The target was a bacterial DUF4288 domain-containing protein.

Target sequence: MNSYSVRCIFEVPKEHSNKSAFLYEERITIWRAKDIDEAIDKAAEEAEIYADSNSLSYTGLAQAYWMFTKTDLDGVEVFSLMRESGLKTDDYLDAFFSTGNERQKGMDLPEPL

Starting nanobody, numbered sequentially along the chain: QVQLVESGGGLVQAGGSLRLSCAASGRTDNILLTGWFRQAPGKERESVAAIVSKDGSTHYADSVKGRFTISRDNSKNTVYLQMNSLKPEDTAVYYCAALVILDDPYGTITDYWGQGTQVTVSS

Modelled complex:
């Protein structure tokens, strides 16, 4: 078993926003899993439950990173940040989260162009 | 960058208590998780306890549940490990570590480690 962090991105419905901009949540959870694919599956399942419980829409993005340090945390949120953006969902994800490495070890992310 | 400095290690009799401190300096607003780890000679480093920055929730290895308590003083940027009912098998170098999110374009997650503090529990 290894430890993984998984970033998931959510949309906040416009009726919960007082502004004309779009509102997004970046959320990071930590998981124990045998491999990166299991970590993504666990995090994505939890993301759907989280979105439903909080009146959010899960974008489907899951970026998993292999942690060198093994922890006992399983299904634990460690980060949440709300951001406003003028970008619609696909453009927002491409601008800030387009790694191409959603199922790979996060230590070796490519440089932007 | 964050720097972590452990203190409070030492020699103690079995059944005794120690309190370890992990003082964080530099940039601390990007710490997601602070944890204690330990490594005995000839063994792999193992997780002991962790505290989540966002909500203060705590997590423990089964071997220390009920004996060790992790806590945080935000005014001092310090995380503590209270170790009670110490046993010879608790003898190790204890490390503080912080999981952080970087400001790079990818939001890279990485960790920083202290230098460690020796804990020795004599029978």
């Amino acid at each position: 078993m290894n430890s993984y962090s998984v970033r998931c991105i959510f949309e906040v419905p416009k009726e919960h926003s007082n502004k004309s901009a779009f509102l997004y949540e970046e959320r990071i959870t930590i998981w124990r899993a045998k491999d990166i694919d299991e970590a993504i599956d666990k995090a994505a399942e939890e993301a759907e439950i989280y979105a439903d419980s909080n009146s959010l829409s899960y974008t489907g993005l899951a970026q998993a990173y292999w942690m060198f340090t093994k922890t006992d945390l399983d299904g634990v949120e460690v980060f949440s940040l709300m951001r406003e953006s003028g970008l619609k969902t696909d453009d927002y994800l491409d601008a800030f989260f387009s790694t191409g490495n959603e199922r790979q070890k996060g230590m070796d992310l490519p440089e932007p162009l | 960058q964050v720097q972590l400095v452990e203190s409070g290690g030492g020699l103690v009799q079995a059944g005794g208590s120690l309190r370890l401190s992990c003082a964080a300096s530099g940039r601390t607003d990007n710490i997601l998780l602070t944890g204690w780890f330990r490594q005995a000679p000839g063994k792999e480093r193992e997780s002991v306890a962790a505290i989540v920055s966002k909500d203060g929730s705590t997590h423990y290895a089964d071997s220390v549940k009920g004996r060790f308590t992790i806590s945080r003083d935000n005014s001092k940027n310090t995380v503590y490990l209270q170790m009670n009912s110490l046993k010879p098998e608790d003898t190790a170098v204890y490390y503080c570590a912080a999981l952080v999110i970087l400001d790079d374009p990818y939001g890279t997650i990485t960790d920083y480690w202290g230098q460690g503090t020796q804990v020795t529990v004599s029978s």

All structures and binding effects here were predicted from modelled interfaces, not measured.

## Trial 1: L99F and Y106S

L99F with Y106S, both in CDR3, scored above the starting nanobody and became the template. Leu99 had reached only the target's Met67, whereas the larger Phe99 ring also covered Thr69 and Thr71. Ser106 gave up tyrosine's contact with target Pro110, and its backbone hydrogen bond moved from target Arg7 to Tyr65. Broader packing plausibly helped, though neither edit was isolated.

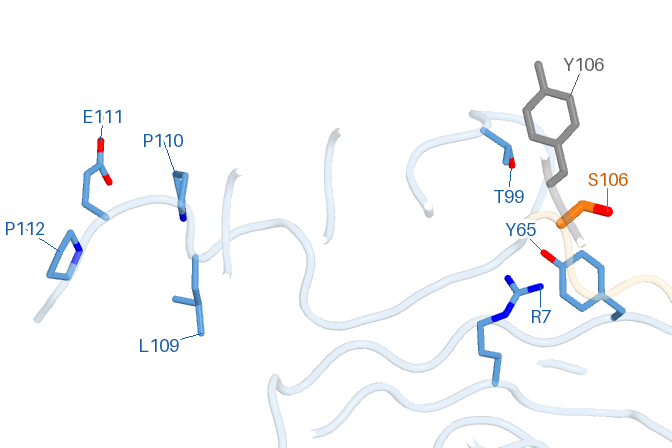
Y106S near target Arg7, Tyr65 and Pro110, with the old side chain gray, the new one orange and target residues blue. Dashes in these pictures mark polar contacts in a single prediction; only those that persist from model to model count as bonds in the text.

## Trial 2: V52D and G107V

Computed binding went down sharply with V52D and G107V, and no reliable pose emerged. Val52 in CDR2 had rested against target Val78, a poor partner for a charged aspartate. Valine could also have restricted the CDR3 backbone at Gly107, so either edit might have been responsible.

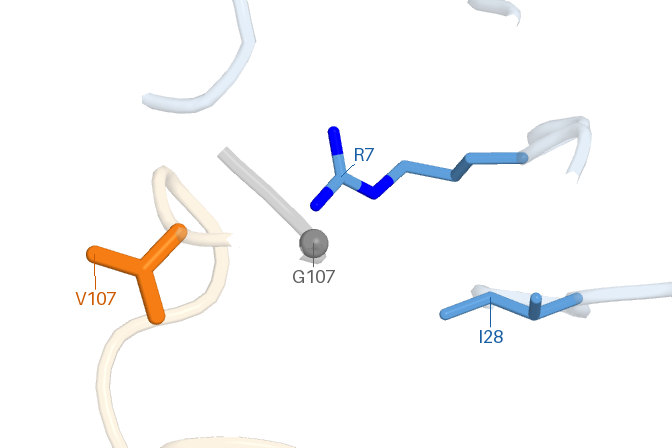
G107V laid onto the template's pose, near target Arg7 and Ile28.

## Trial 3: L33N and F99W

L33N plus F99W scored far below the template. The model could not place this binder confidently, leaving the cause uncertain. Polar asparagine replaced a CDR1 leucine that had touched target Leu73, and tryptophan may have been too bulky for Phe99's site.

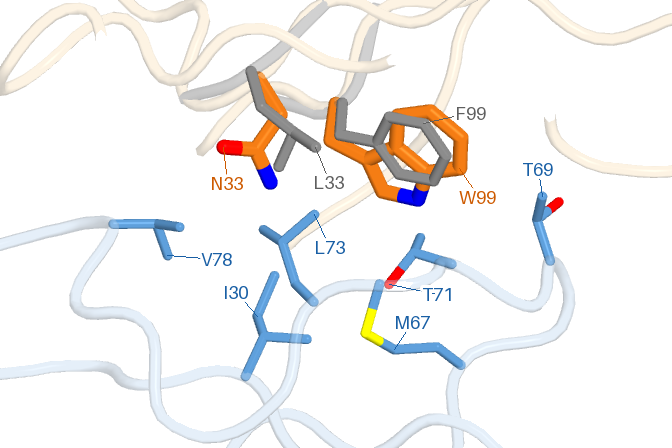
F99W and L33N laid onto the template's pose, near target Met67, Thr69, Thr71 and Leu73.

## Trial 4: L32F

L32F was predicted to be harmful. Leu32 in CDR1 had contacted target Val78 and Phe79, but the ring kept only Val78. The binder's Phe99 and Asp111 also lost their hold on target Thr69. New contacts, including a salt bridge from binder Glu44 to target Lys70, apparently did not compensate.

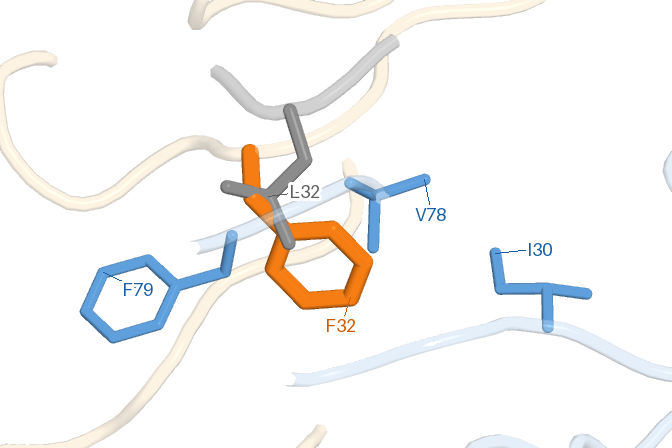
L32F beside target Ile30, Val78 and Phe79.

## Trial 5: I109V

With I109V, computed binding went down. Ile109 in CDR3 had leaned against target Ser5, while valine, one carbon smaller, only grazed Ser5 and Tyr65. The position seemed to need isoleucine's reach.

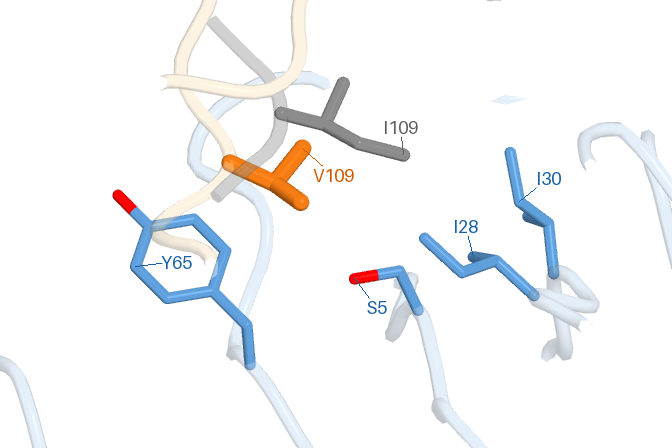
I109V near target Ser5, Ile30 and Tyr65.

## Trial 6: A50Y and F99R

A50Y and F99R together were predicted to be very harmful, and yielded no dependable pose. Tyrosine added considerable bulk in CDR2, where Ala50 had just brushed target Leu73. Arginine put a charge against the uncharged target patch under Phe99. Either could have disrupted the fit.

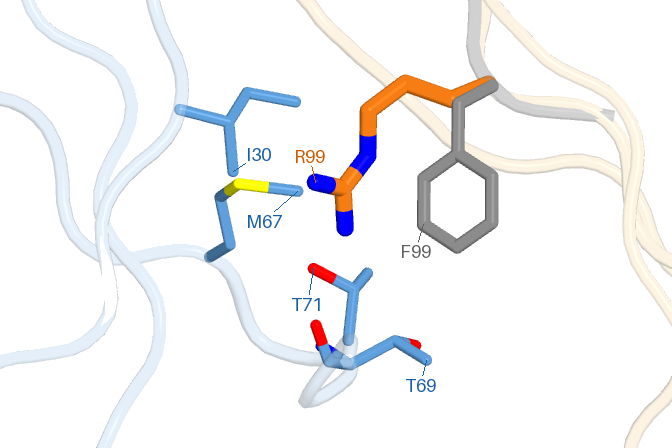
F99R laid onto the template's pose, near target Met67, Thr69 and Thr71.

## Trial 7: L32W and S106A

The combination of L32W and S106A scored far below the template. Trp32 kept target Val78 and Phe79 and added Ser5, Ile30 and Met67, but the binder shifted. Its Phe99 left target Thr69 and Thr71, and Ala106 lacked serine's backbone bond to target Tyr65. Extra contact at one position apparently came at the expense of others.

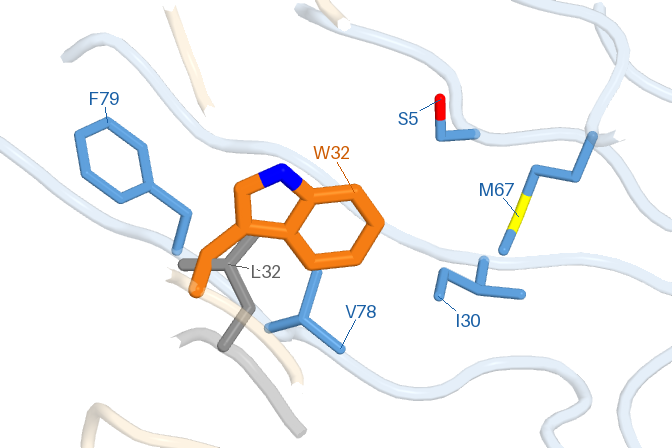
L32W among target Ser5, Ile30, Met67, Val78 and Phe79.

## Trial 8: F99T and I109S

F99T with I109S sent computed binding far down. Small Thr99 hardly reached target Met67, and the pose shifted. Ser109 formed a hydrogen bond to target Ser5, but that seemed a poor exchange for the packing of two large hydrophobic side chains.

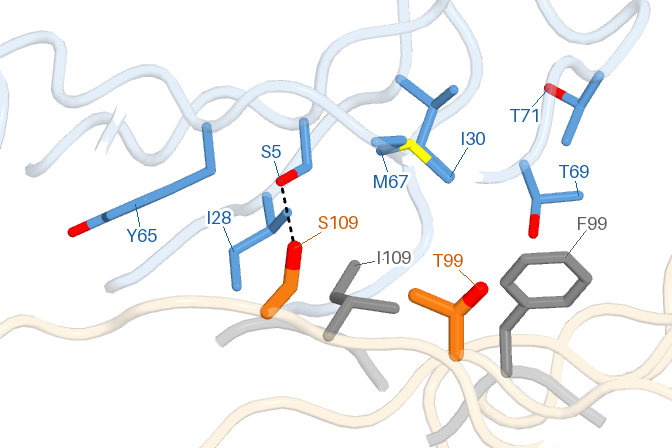
I109S and F99T near target Ser5, Met67, Thr69 and Thr71.

## Trial 9: F99Y

F99Y scored below the template. Tyr99 retained target Met67 and Thr71, but traded packing against Thr69 for a hydrogen bond to its backbone. A hydroxyl must shed water to enter an interface, and the new bond may not have repaid that cost.

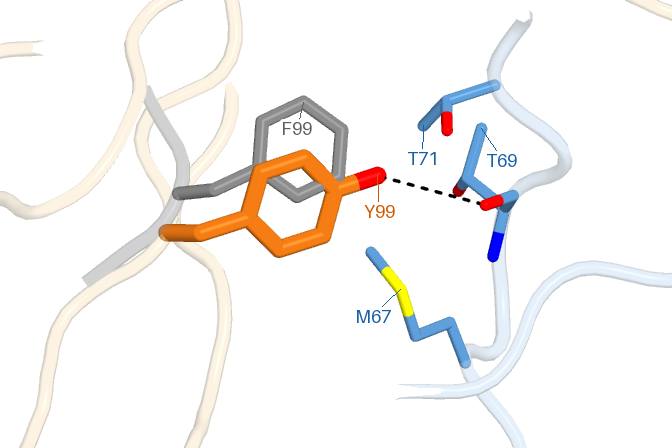
F99Y beside target Met67, Thr69 and Thr71.

## Trial 10: G107H and I109Y

G107H and I109Y were jointly predicted to be harmful. Where glycine had made little contact, His107 hydrogen-bonded to target Arg7 and lay against Phe97. Tyr109 left target Ser5 for Met67. Losing isoleucine's fit may have mattered, but the contacts did not clearly explain the drop.

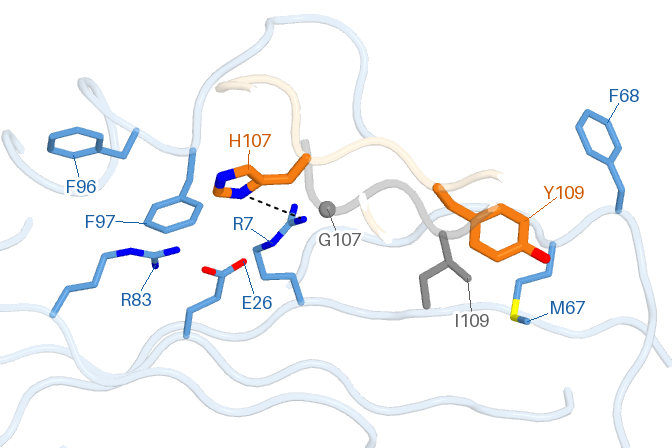
G107H and I109Y near target Arg7, Met67 and Phe97.

## Trial 11: F99G and S106P

Computed binding went down steeply for F99G plus S106P, with no trustworthy pose to inspect. Glycine removed the whole Phe99 side chain. Proline, which is rigid and lacks a backbone NH, may also have disturbed the loop where Ser106 had bonded to target Tyr65.

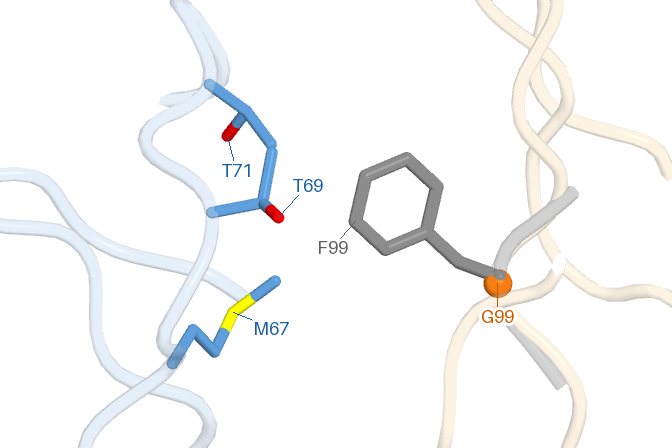
F99G laid onto the template's pose, near target Met67, Thr69 and Thr71.

## Trial 12: L32W and H59S

Paired with H59S, L32W scored far below the template. Ser59 in CDR2 kept target Leu73 but lost histidine's contact with Val76. Trp32 again spread to target Ser5 and Ile30 as the pose shifted. All three variants with an aromatic residue 32 had lost the hydrogen bond from binder Asp111 to target Thr69, suggesting that bulk there unsettled CDR3.

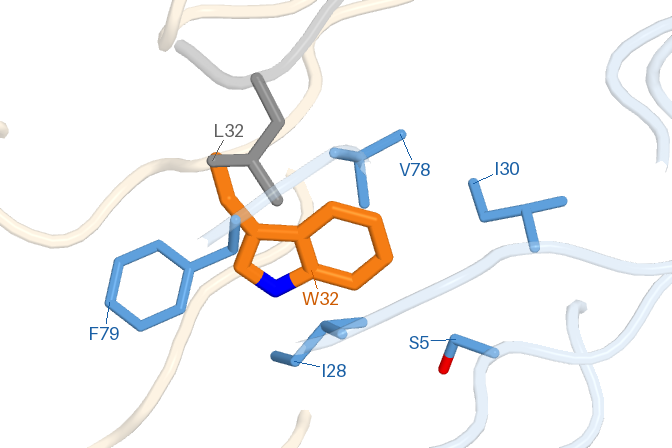
L32W among target Ser5, Ile30, Val78 and Phe79.

## Trial 13: K54I

K54I raised computed binding and was carried into the template. Lys54 in CDR2 had formed a salt bridge with target Glu77 and touched Ser80. Ile54 instead settled against the hydrophobic Val78 and Phe79. Covering these strand residues was apparently worth more than the charge pair, which had to compete with water.

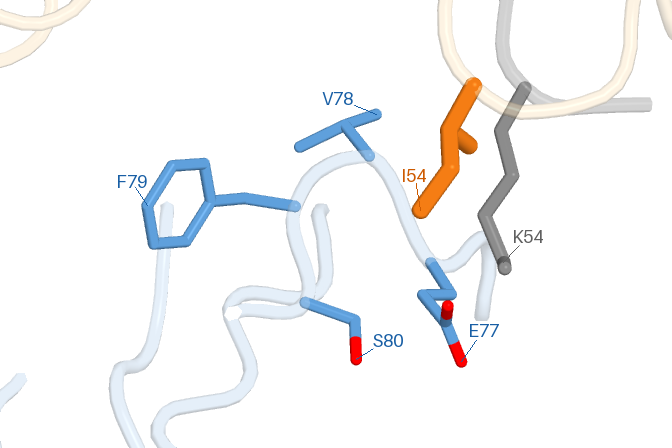
K54I beside target Glu77, Val78, Phe79 and Ser80.

## Trial 14: G107L and I109R

G107L with I109R was predicted to be strongly harmful. Leu107 found no consistent partner, and Arg109 lay against target Phe68 rather than Ser5. The binder shifted and picked up other contacts, but its Ser106 lost the backbone bonds it had in this template to target Arg7 and Tyr65.

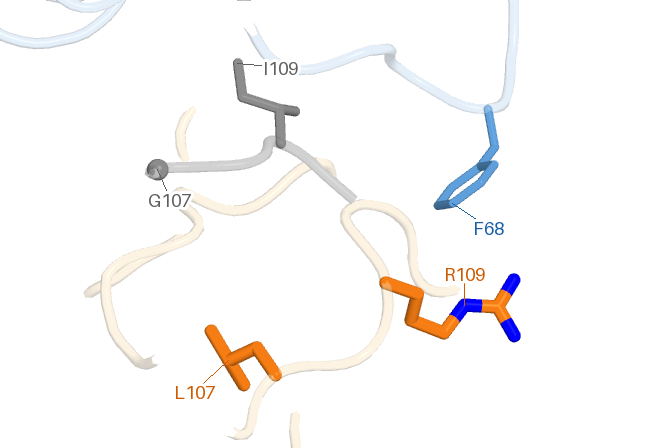
I109R and G107L near target Phe68, with the old binder laid onto the new pose.

## Trial 15: S106W

S106W was predicted to be harmless, scoring about level with the template, and was not kept. Trp106 replaced serine's backbone bonds to target Arg7 and Tyr65 with packing against Tyr65 and Thr99. The two kinds of contact seemed to balance.

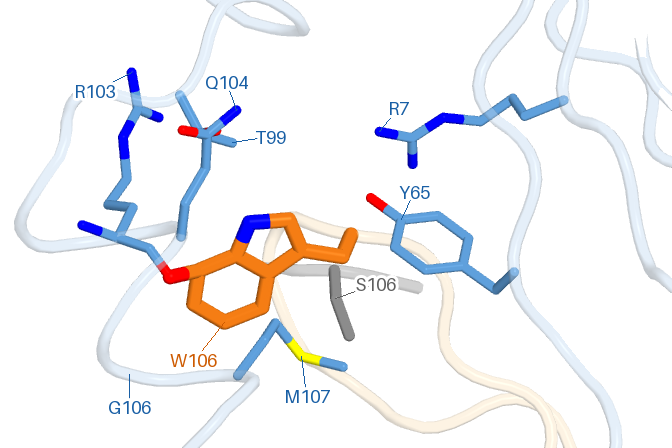
S106W near target Arg7, Tyr65 and Thr99, with the old binder laid onto the new pose.

## Trial 16: F99Q

On its own, F99Q scored far below the template. The binder took a different pose, in which Gln99 still touched target Met67 but hydrogen-bonded to the backbone of Trp66 and Phe68. Losing Thr69 and Thr71 suggested that the nonpolar ring had helped hold the original arrangement.

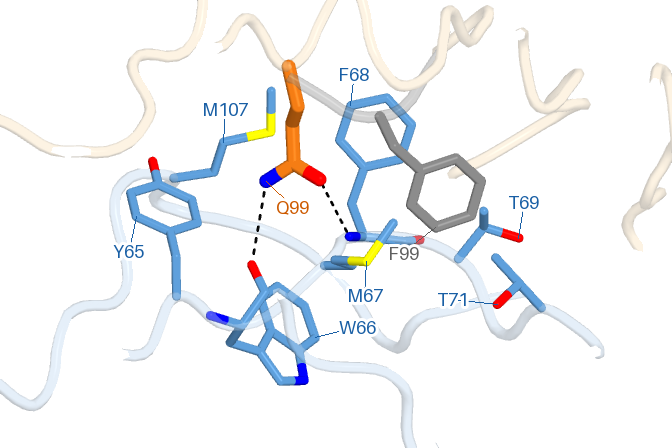
F99Q near target Trp66, Met67, Phe68, Thr69 and Thr71.

## Trial 17: A50L and I54D

A50L and I54D left computed binding about unchanged, so the template stayed. Asp54 gave up target Val78 and Phe79 for a hydrogen bond to the Ser80 backbone. Leu50 reached target Thr71 and Leu73, which alanine had scarcely engaged. A gain at one position may have masked a loss at the other.

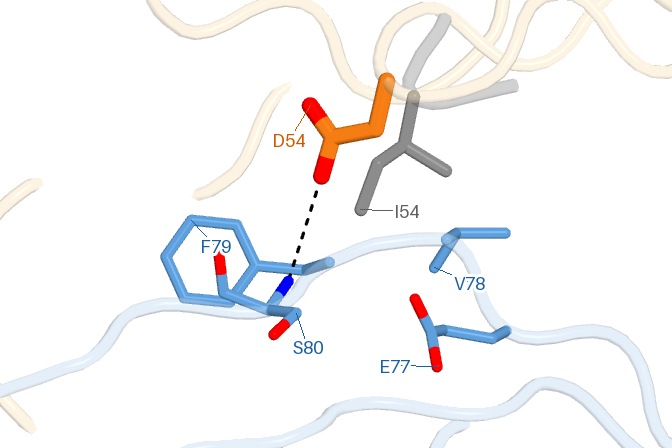
I54D beside target Glu77, Val78, Phe79 and Ser80.

## Trial 18: V52I and I101L

V52I with I101L was predicted to be helpful, and both entered the template. Ile52 kept target Val78 and added Val76. In CDR3, Ile101 had only skimmed target Ile28, whereas Leu101 nestled against Ile28 and Phe79. The binder's Ile109 also gained target Ile30, while its Ser106 lost the bond to Arg7. Closer hydrophobic packing probably explained the gain, though neither edit was tested alone.

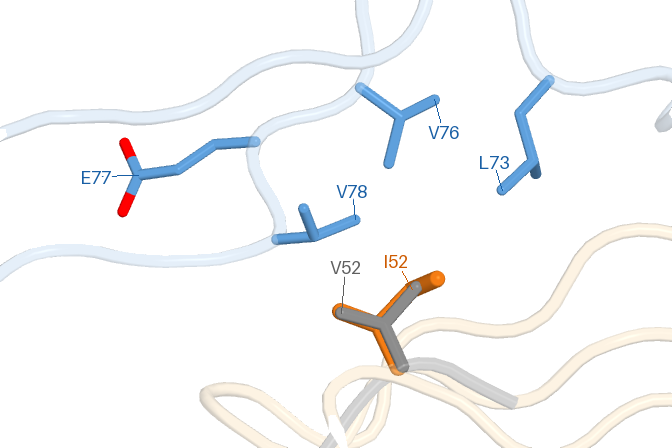
V52I beside target Leu73, Val76 and Val78.

## Trial 19: I109R

I109R alone drove computed binding far down. Arg109 abandoned target Ser5 and Ile30 for Tyr65, and the binder's Phe99 lost target Thr71. A long, charged side chain appeared ill-suited to the site that isoleucine had filled.

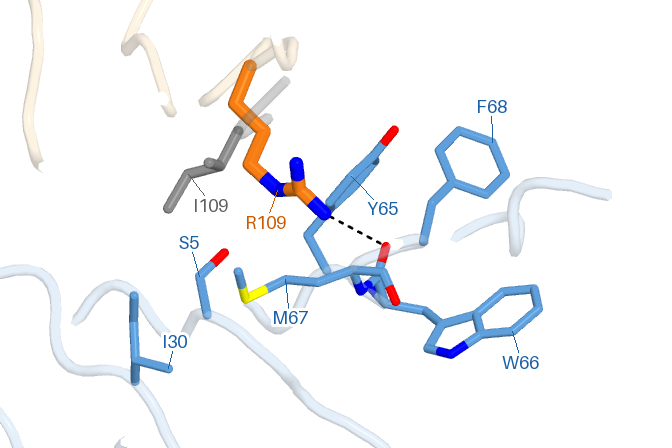
I109R near target Ser5, Ile30 and Tyr65.

## What the predictions favored

The best design came from trial 18 and carried V52I, K54I, L99F, I101L and Y106S. It scored far above the start, with a confidently predicted interface.

Final sequence: QVQLVESGGGLVQAGGSLRLSCAASGRTDNILLTGWFRQAPGKERESVAAIISIDGSTHYADSVKGRFTISRDNSKNTVYLQMNSLKPEDTAVYYCAAFVLLDDPSGTITDYWGQGTQVTVSS

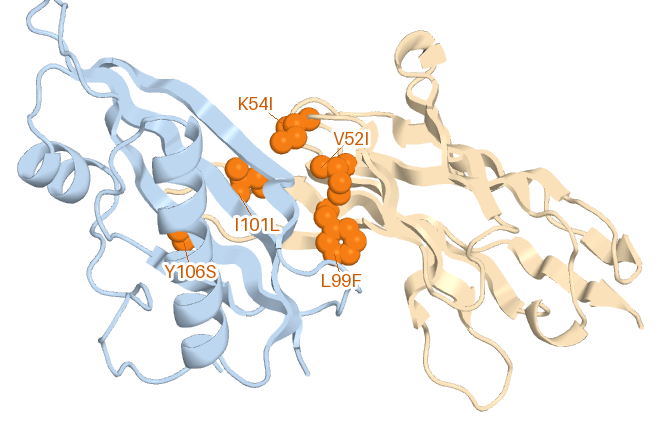
The final complex, with the target pale blue, the binder pale orange and side chains that differ from the start as orange spheres.

The predictions favored medium-sized aliphatic side chains over the target's strands. The binder's Leu32, Ile52 and Ile54 covered the stretch from Val76 to Phe79, Leu101 met Ile28 and Phe79, and Ile109 met Ser5 and Ile30.

Against the target loop bearing Met67, Thr69 and Thr71, phenylalanine was the preferred binder residue at position 99. The binder's Phe37 and Trp113 also touched Thr69, and its Asp111 hydrogen-bonded to it. Binder residues 105 and 106 supplied backbone bonds to target Arg7 and Tyr65, although 106 tolerated tryptophan too.

The clearest things to avoid in the binder were polar groups at 99, a shorter side chain or arginine at 109, and aromatic bulk at 32. Replacing Gly107 also accompanied lower predicted binding, but was only tried alongside other edits. Overall, this target's modelled interface favored well-fitted hydrophobic packing over extra bulk or new polar bonds.